Biochemist: The target is the Mor transcription activator domain-containing protein from Acetobacter: MTISAPHTISWLVDAVGDDVALQFLESCAGQRLTVPMKADGSRLASLYGEDVARAICARHGGLHWFVPTCKSWRVAHYARMGMTVNEMAQRAGITFQGVHALLKSGGGRPPRERSVDPRQPDLF

The starting minibinder is: SREREAIRIFRRKLRRLGIRPDEAILRRYRALAREFREEGVPFGDESFARSIAFTVIDLLARQ

Co-folded model of the target and the binder:
């Protein structure tokens, strides 16, 4: 099953693949980055690789960029990896109910365990 | 009017690249703007309109 990236990040996914783009988002989603003018020799390249830095600098070099959260796309990937709803909520920074809503709208599988009352307080 | 301002920035970006923003392109803008908001990009941020313009350019290049 192919998990389509939203247009907010599909250009990065096209350049570096799902796994690398997902790792970048886990570090930077929801942050506002000051993007260097050039990728070569940048801290961005040092942290995330030259291909990531090149793609980001090509669009946003020398400017600020608000990194999208991509919650639905990330939750779909976490579900494919076999994560529980609690793990997905932690990784994506959303509530238990938010994960259920995203899985339903994104076509993902239901969580495999429901031993905890979903009205319990946030597990963080 | 934040929406009008964002559309104005978007149109200006495309025109500077030699692309005439017709009604089909504006319809694409509106669909992408909804998607961007759902993905948490703050409405009215400078990167909002710029990112949509780049996405439109990418889609046109594939035609």
């Amino acid at each position: 099953m192919t998990i389509s990236a939203p247009h907010t990040i599909s250009w990065l996914v096209d350049a570096v693949g799902d796994d690398v783009a997902l790792q970048f988002l886990e570090s930077c989603a929801g942050q506002r980055l000051t993007v260097p003018m050039k990728a070569d020799g940048s801290r961005l390249a040092s942290l995330y690789g030259e291909d990531v830095a090149r793609a980001i600098c090509a669009r946003h070099g020398g400017l600020h960029w608000f990194v999208p959260t991509c919650k639905s796309w990330r939750v779909a990937h976490y579900a494919r990896m076999g994560m529980t709803v609690n793990e997905m909520a932690q990784r994506a920074g959303i509530t238990f109910q938010g994960v259920h809503a995203l899985l339903k709208s994104g076509g993902g599988r239901p969580p495999r365990e429901r031993s905890v009352d979903p009205r319990q307080p946030d597990l963080f | 009017s934040r929406e009008r301002e964002a559309i104005r920035i978007f149109r200006r970006k495309l025109r500077r690249l030699g692309i005439r923003p017709d009604e089909a392109i504006l319809r694409r803008y509106r669909a992408l703007a909804r998607e961007f908001r759902e993905e948490g990009v703050p409405f009215g941020d400078e990167s909002f309109a710029r990112s949509i313009a780049f996405t439109v350019i990418d889609l046109l290049a594939r035609q």

Structural biologist: All the structures and binding changes here are computed predictions, not measurements.

Biochemist: The binder's Glu39, in helix 2, rests against the target's Pro6 and Thr8 and hydrogen-bonds to Thr69 and the backbone of Cys70. Would you expect E39A to help engagement?

Structural biologist: No, it is predicted to hinder it, and the mutant has no reliable docking position. Alanine keeps the main chain that bonds to Thr69, so the lost carboxylate and packing are the likelier cause. The starting design remains our baseline.

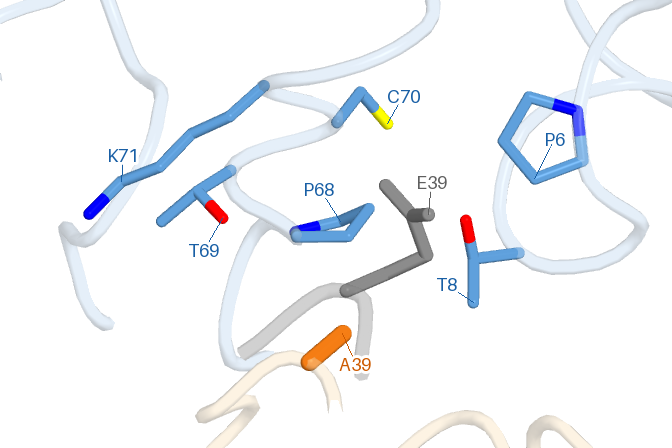
E39A overlaid on the baseline pose near target Pro6, Thr8, Thr69 and Cys70, with the old side chain gray, the new one orange and target residues blue. Dashes in these pictures mark polar contacts in a single prediction; the discussion ignores those that don't recur across predictions.

Biochemist: Ser51, in the binder's helix 3, only grazes the target's His60. How does S51N compare with the baseline?

Structural biologist: It is predicted to bind more weakly, with no trustworthy placement. Such a faint contact hardly explains that, though asparagine may need more room than serine leaves.

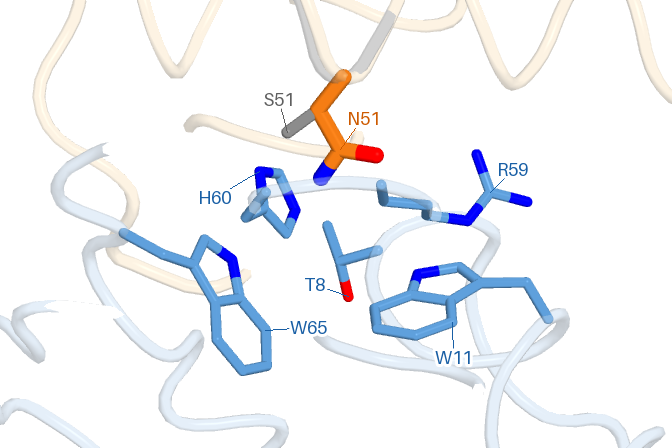
S51N overlaid on the baseline pose near target Arg59, His60 and Trp65.

Biochemist: Thr55, on the same helix, lies against the target's His7. Would T55D make the binder behave any differently?

Structural biologist: Yes, modelled binding is weaker, and the arrangement becomes uncertain. Aspartate removes threonine's methyl group and probably puts a charge where the histidine ring prefers a neutral surface.

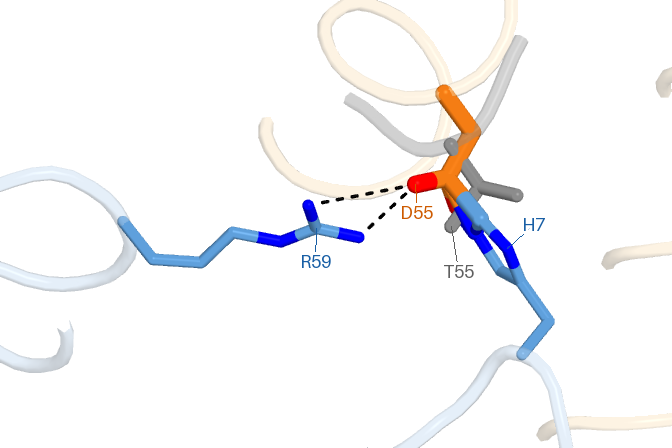
T55D with target His7 and Arg59.

Biochemist: Back to the binder's Glu39, beside target Pro6, Thr8, Thr69 and Cys70. Is E39S a stronger binder?

Structural biologist: No, it is predicted to be weaker and finds no convincing fit. Serine can hydrogen-bond, but a short, neutral hydroxyl is apparently no replacement for the carboxylate.

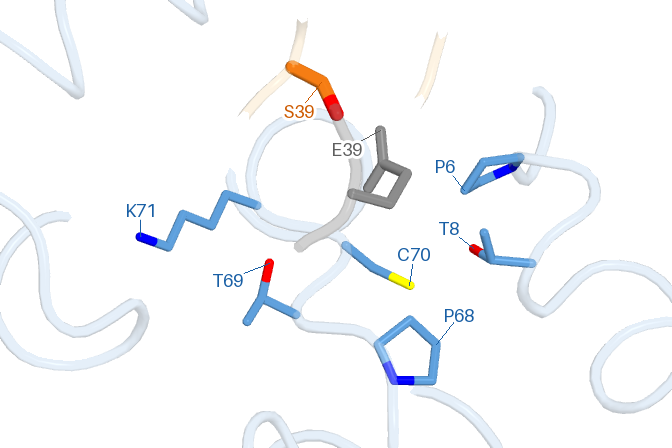
E39S overlaid on the baseline pose near target Pro6, Thr8, Thr69 and Cys70.

Biochemist: Glu35, in the binder's helix 2, leans on the target's His7 and hydrogen-bonds to its ring and backbone. In short, what should E35P do?

Structural biologist: It is expected to diminish binding, and the complex is poorly defined. Proline cannot make those side-chain bonds, and it lacks the amide hydrogen that a helix relies on. Either could be responsible.

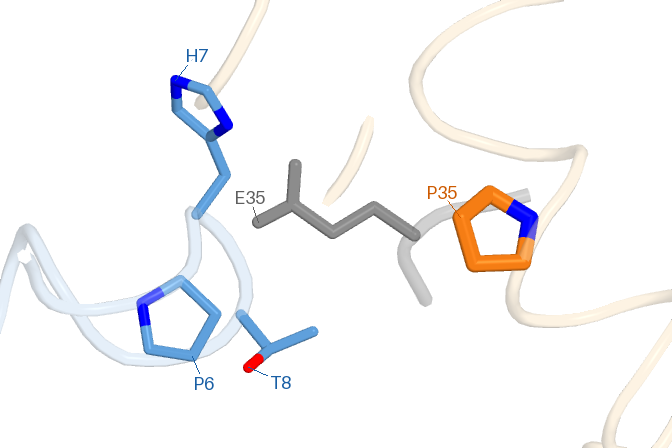
E35P overlaid on the baseline pose near target Pro6, His7 and Thr8.

Biochemist: Asp45, in the binder's loop before helix 3, just brushes the target's Arg32 and Phe66. Should D45N be avoided?

Structural biologist: Yes, predicted binding drops, and no dependable pose emerges. Asparagine has nearly the same shape but no charge, which suggests that attraction to Arg32 matters even with little direct contact.

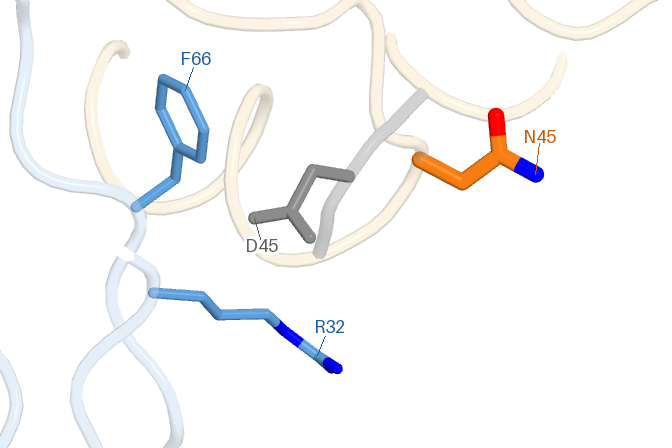
D45N overlaid on the baseline pose near target Arg32 and Phe66.

Biochemist: Gly40, in that same loop, makes glancing contact with the target's Phe66 and Thr69. Would you expect G40V to help?

Structural biologist: No, it should hinder engagement, and the prediction settles on no clear position. Glycine at the end of a helix often adopts backbone angles that branched valine resists, so the turn may be distorted.

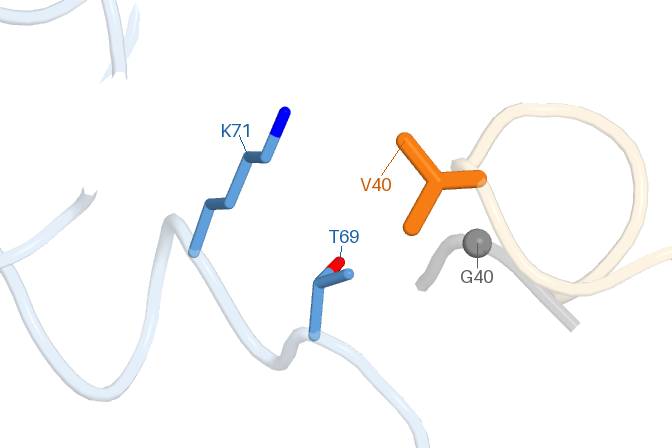
G40V overlaid on the baseline pose near target Thr69 and Lys71.

Biochemist: The binder's Phe36, in helix 2, sits against the target's His7 and Thr8. Describe how F36M binds relative to the baseline.

Structural biologist: More weakly, by the prediction, and its docking is doubtful. Methionine is hydrophobic too, but a flexible chain probably supports these residues less well than a flat, rigid ring.

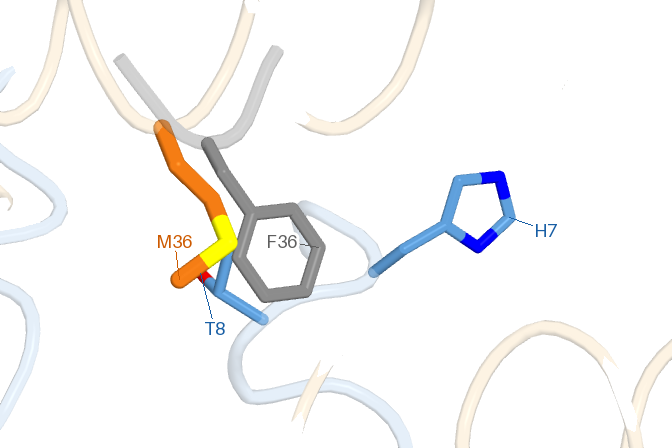
F36M with target His7 and Thr8.

Biochemist: Phe54, in the binder's helix 3, presses against the target's Arg59. Would F54L change anything?

Structural biologist: Yes, predicted binding is much stronger, and this mutant becomes the baseline. Leucine still contacts Arg59, while farther along the helix the binder's Glu46 gains a hydrogen bond to the target's His64. Perhaps the smaller side chain lets the helix seat better, though the contacts only partly explain so large a gain.

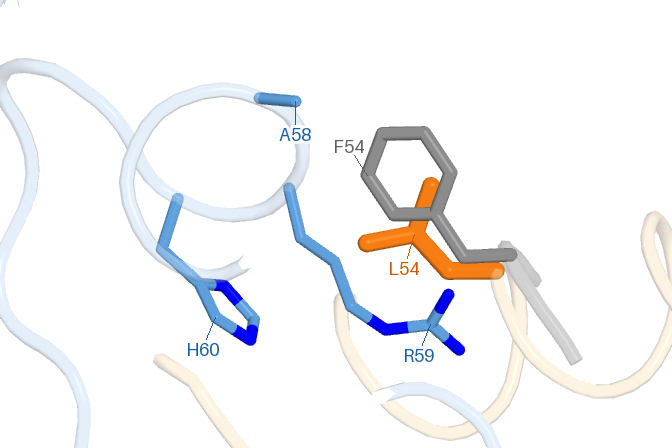
F54L with target Ala58, Arg59 and His60.

Biochemist: That Glu46, near the start of helix 3, touches the target's His64 and bonds to both its side chain and backbone. Is E46P a stronger binder?

Structural biologist: No, it is predicted to be far weaker. Proline makes no lasting contact with the target, and the binder's neighboring Ser47 loses its hold on target Trp65 and Phe66. That spread suggests that the start of the helix shifts away from the target's strand. We keep Glu46.

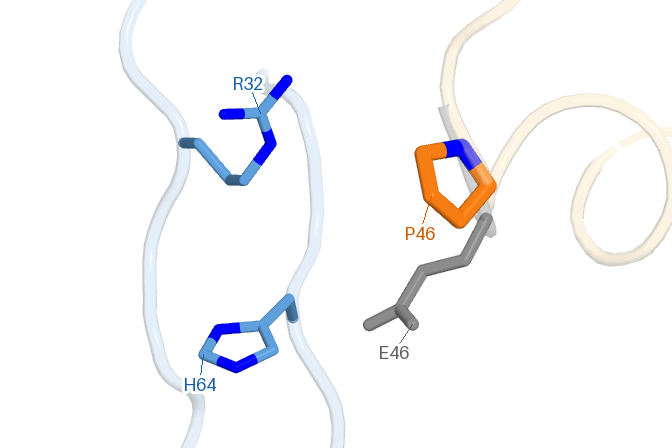
E46P with target Arg32 and His64.

Biochemist: Leu32, in the binder's helix 2, also nestles against the target's His7. What is the expected effect of L32Q?

Structural biologist: A large loss of predicted binding, with no credible pose. Glutamine is similar in size but polar, so it likely spoils the nonpolar surface that the binder offers the histidine ring.

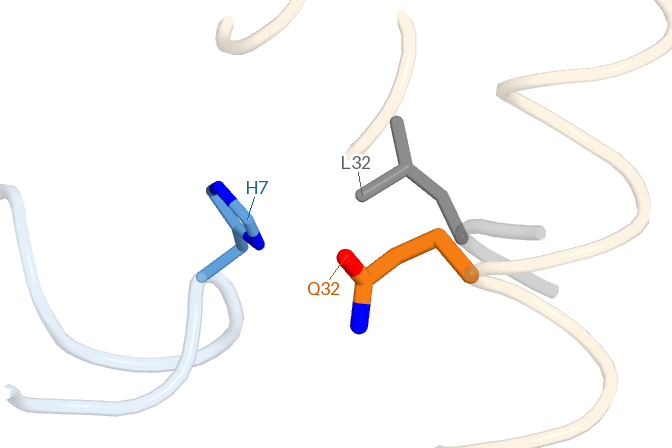
L32Q overlaid on the baseline pose near target His7.

Biochemist: The binder's Ser47, in helix 3, tucks against the target's Trp65 and hydrogen-bonds to the Phe66 backbone. Should S47T be avoided?

Structural biologist: Yes, computed binding falls sharply, and the mutant cannot be placed with confidence. Threonine keeps the hydroxyl, so its extra methyl group is the suspect. There may be no space for it this close to the target's strand.

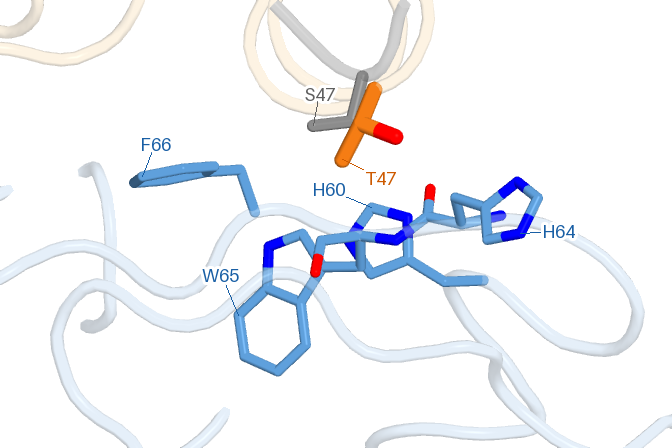
S47T overlaid on the baseline pose near target His64, Trp65 and Phe66.

Biochemist: The baseline still has Glu39 against target Pro6, Thr8, Thr69 and Cys70. Would you expect E39R to help?

Structural biologist: No, it is predicted to hinder engagement severely, leaving the binding mode unresolved. Arginine is bulky and positive, and it donates hydrogen bonds where glutamate accepts them. Together with alanine and serine, it points to a preference for an acidic group.

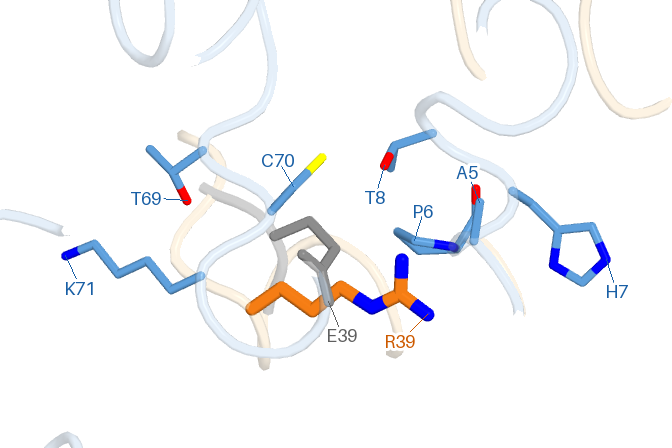
E39R overlaid on the baseline pose near target Pro6, Thr8, Thr69, Cys70 and Lys71.

Biochemist: And E39D, replacing the same glutamate among those same target residues: how does it compare?

Structural biologist: It is predicted to bind more tightly, so the baseline is now F54L+E39D. Aspartate keeps the packing on Pro6 and Thr8 and the main-chain bonds to Thr69. It gives up the bond to the Cys70 backbone, but rests against that residue and gains a hydrogen bond to Thr8. The site seems to favor a carboxylate, especially on a shorter arm.

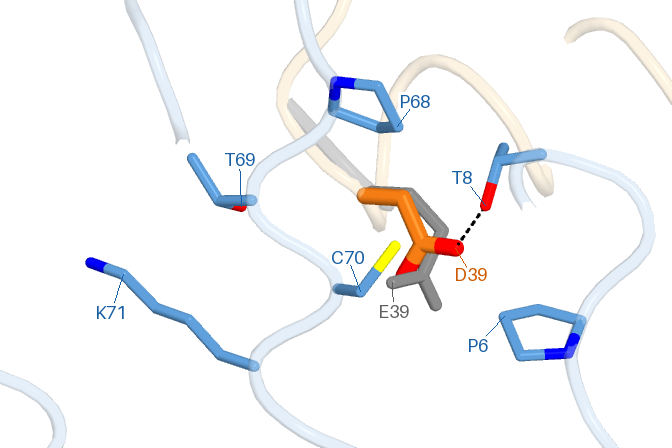
E39D with target Pro6, Thr8, Thr69 and Cys70.

Biochemist: In this baseline, the binder's Glu46 forms a salt bridge with the target's Arg32 alongside its His64 contacts. Would E46D bind any differently?

Structural biologist: No, the prediction is essentially unchanged, and Glu46 stays. Aspartate keeps the salt bridge but loses the His64 contacts, so those appear dispensable. The damage from proline may therefore owe more to the missing charge or the disturbance of Ser47.

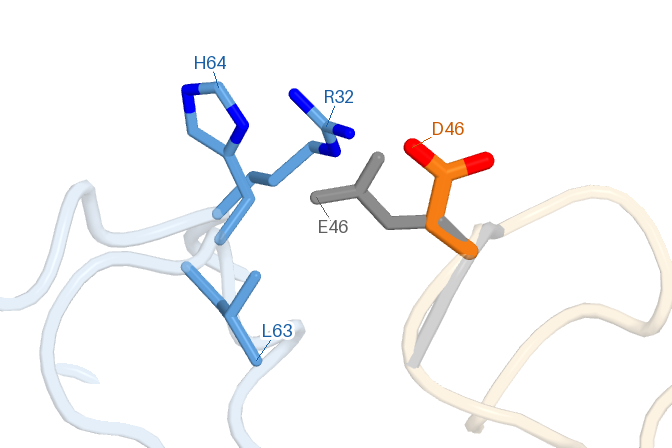
E46D with target Arg32, Leu63 and His64.

Biochemist: Arg50, in the binder's helix 3, lies along the target's Leu63 and hydrogen-bonds to His60 and the His64 backbone. Is R50L a stronger binder?

Structural biologist: No, it is predicted to be much weaker. Leucine still meets Leu63 but can make neither hydrogen bond. The binder's Glu46 also loses contacts with His64, and Ser47 slips off Trp65. Arginine's long reach and polar tip probably anchor this whole stretch.

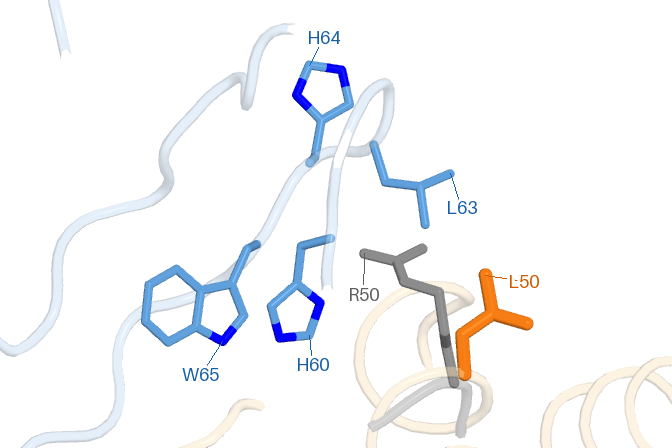
R50L with target His60, Leu63, His64 and Trp65.

Biochemist: Ala53, also in the binder's helix 3, has no consistent contact with the target. Briefly, what should A53L do?

Structural biologist: It is expected to enhance binding, and we carry it forward. Leucine makes no regular target contact either, and the binder's Glu46 even loses its bond to the His64 side chain, so the contacts do not explain the gain. Better packing within the binder is one possibility.

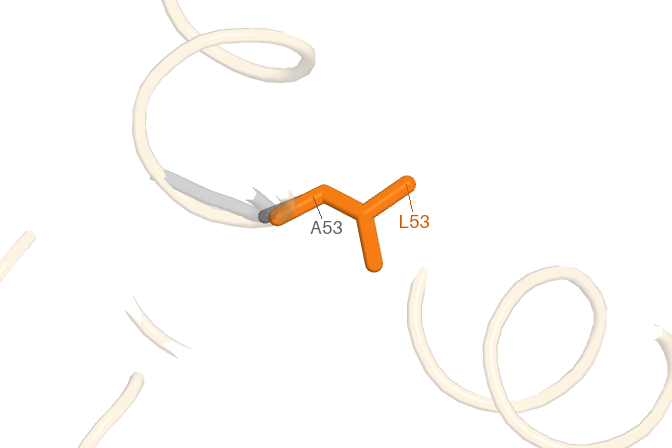
A53L, with no target residue close enough to be drawn.

Biochemist: Which design comes out best overall?

Structural biologist: E39D+A53L+F54L, which has a confidently modelled interface and is predicted to bind far better than the starting design. Its sequence is: SREREAIRIFRRKLRRLGIRPDEAILRRYRALAREFREDGVPFGDESFARSILLTVIDLLARQ

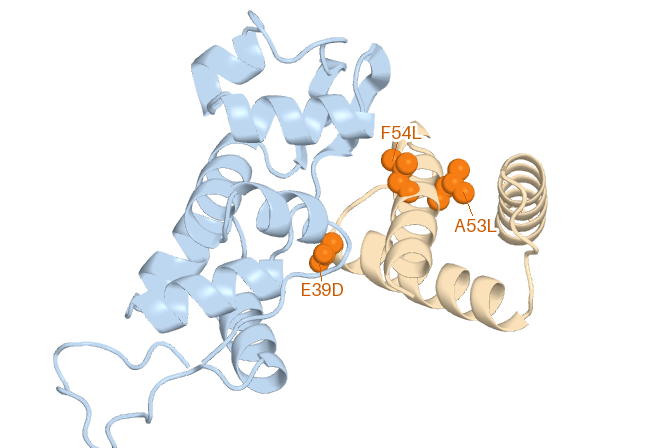
The final complex, with the target pale blue, the binder pale orange and the side chains that differ from the start as orange spheres.

Biochemist: So what does this target want from a binder?

Structural biologist: The predictions favor enclosing the target's His7 with nonpolar Leu32 and aromatic Phe36, joined by neutral Thr55 and Leu59, while Glu35 supplies hydrogen bonds. They favor an acid at binder position 39, preferably aspartate, between target Thr8 and Thr69, followed by glycine at the turn. The binder's Val41 and Pro42 cover target Pro68 and Phe66, though no substitution tests them.

Along the target's strands, they favor acids at binder positions 45 and 46 facing Arg32, a small Ser47 against Trp65 and Phe66, and Arg50 bridging His60 and His64. Serine is preferred to asparagine at 51. Beside the target's Arg59, which forms a salt bridge with the binder's Asp58, leucine at 54 does much better than phenylalanine. Leucine also suits 53, away from the interface.

The predictions argue against proline at 35 or 46, added polarity at 32 or 55, removing the charge at 39, 45 or 50, and extra bulk at 40, 47 or 51. Even conservative substitutions deserve care, because a single methyl group at 47 is enough to cause a large predicted loss.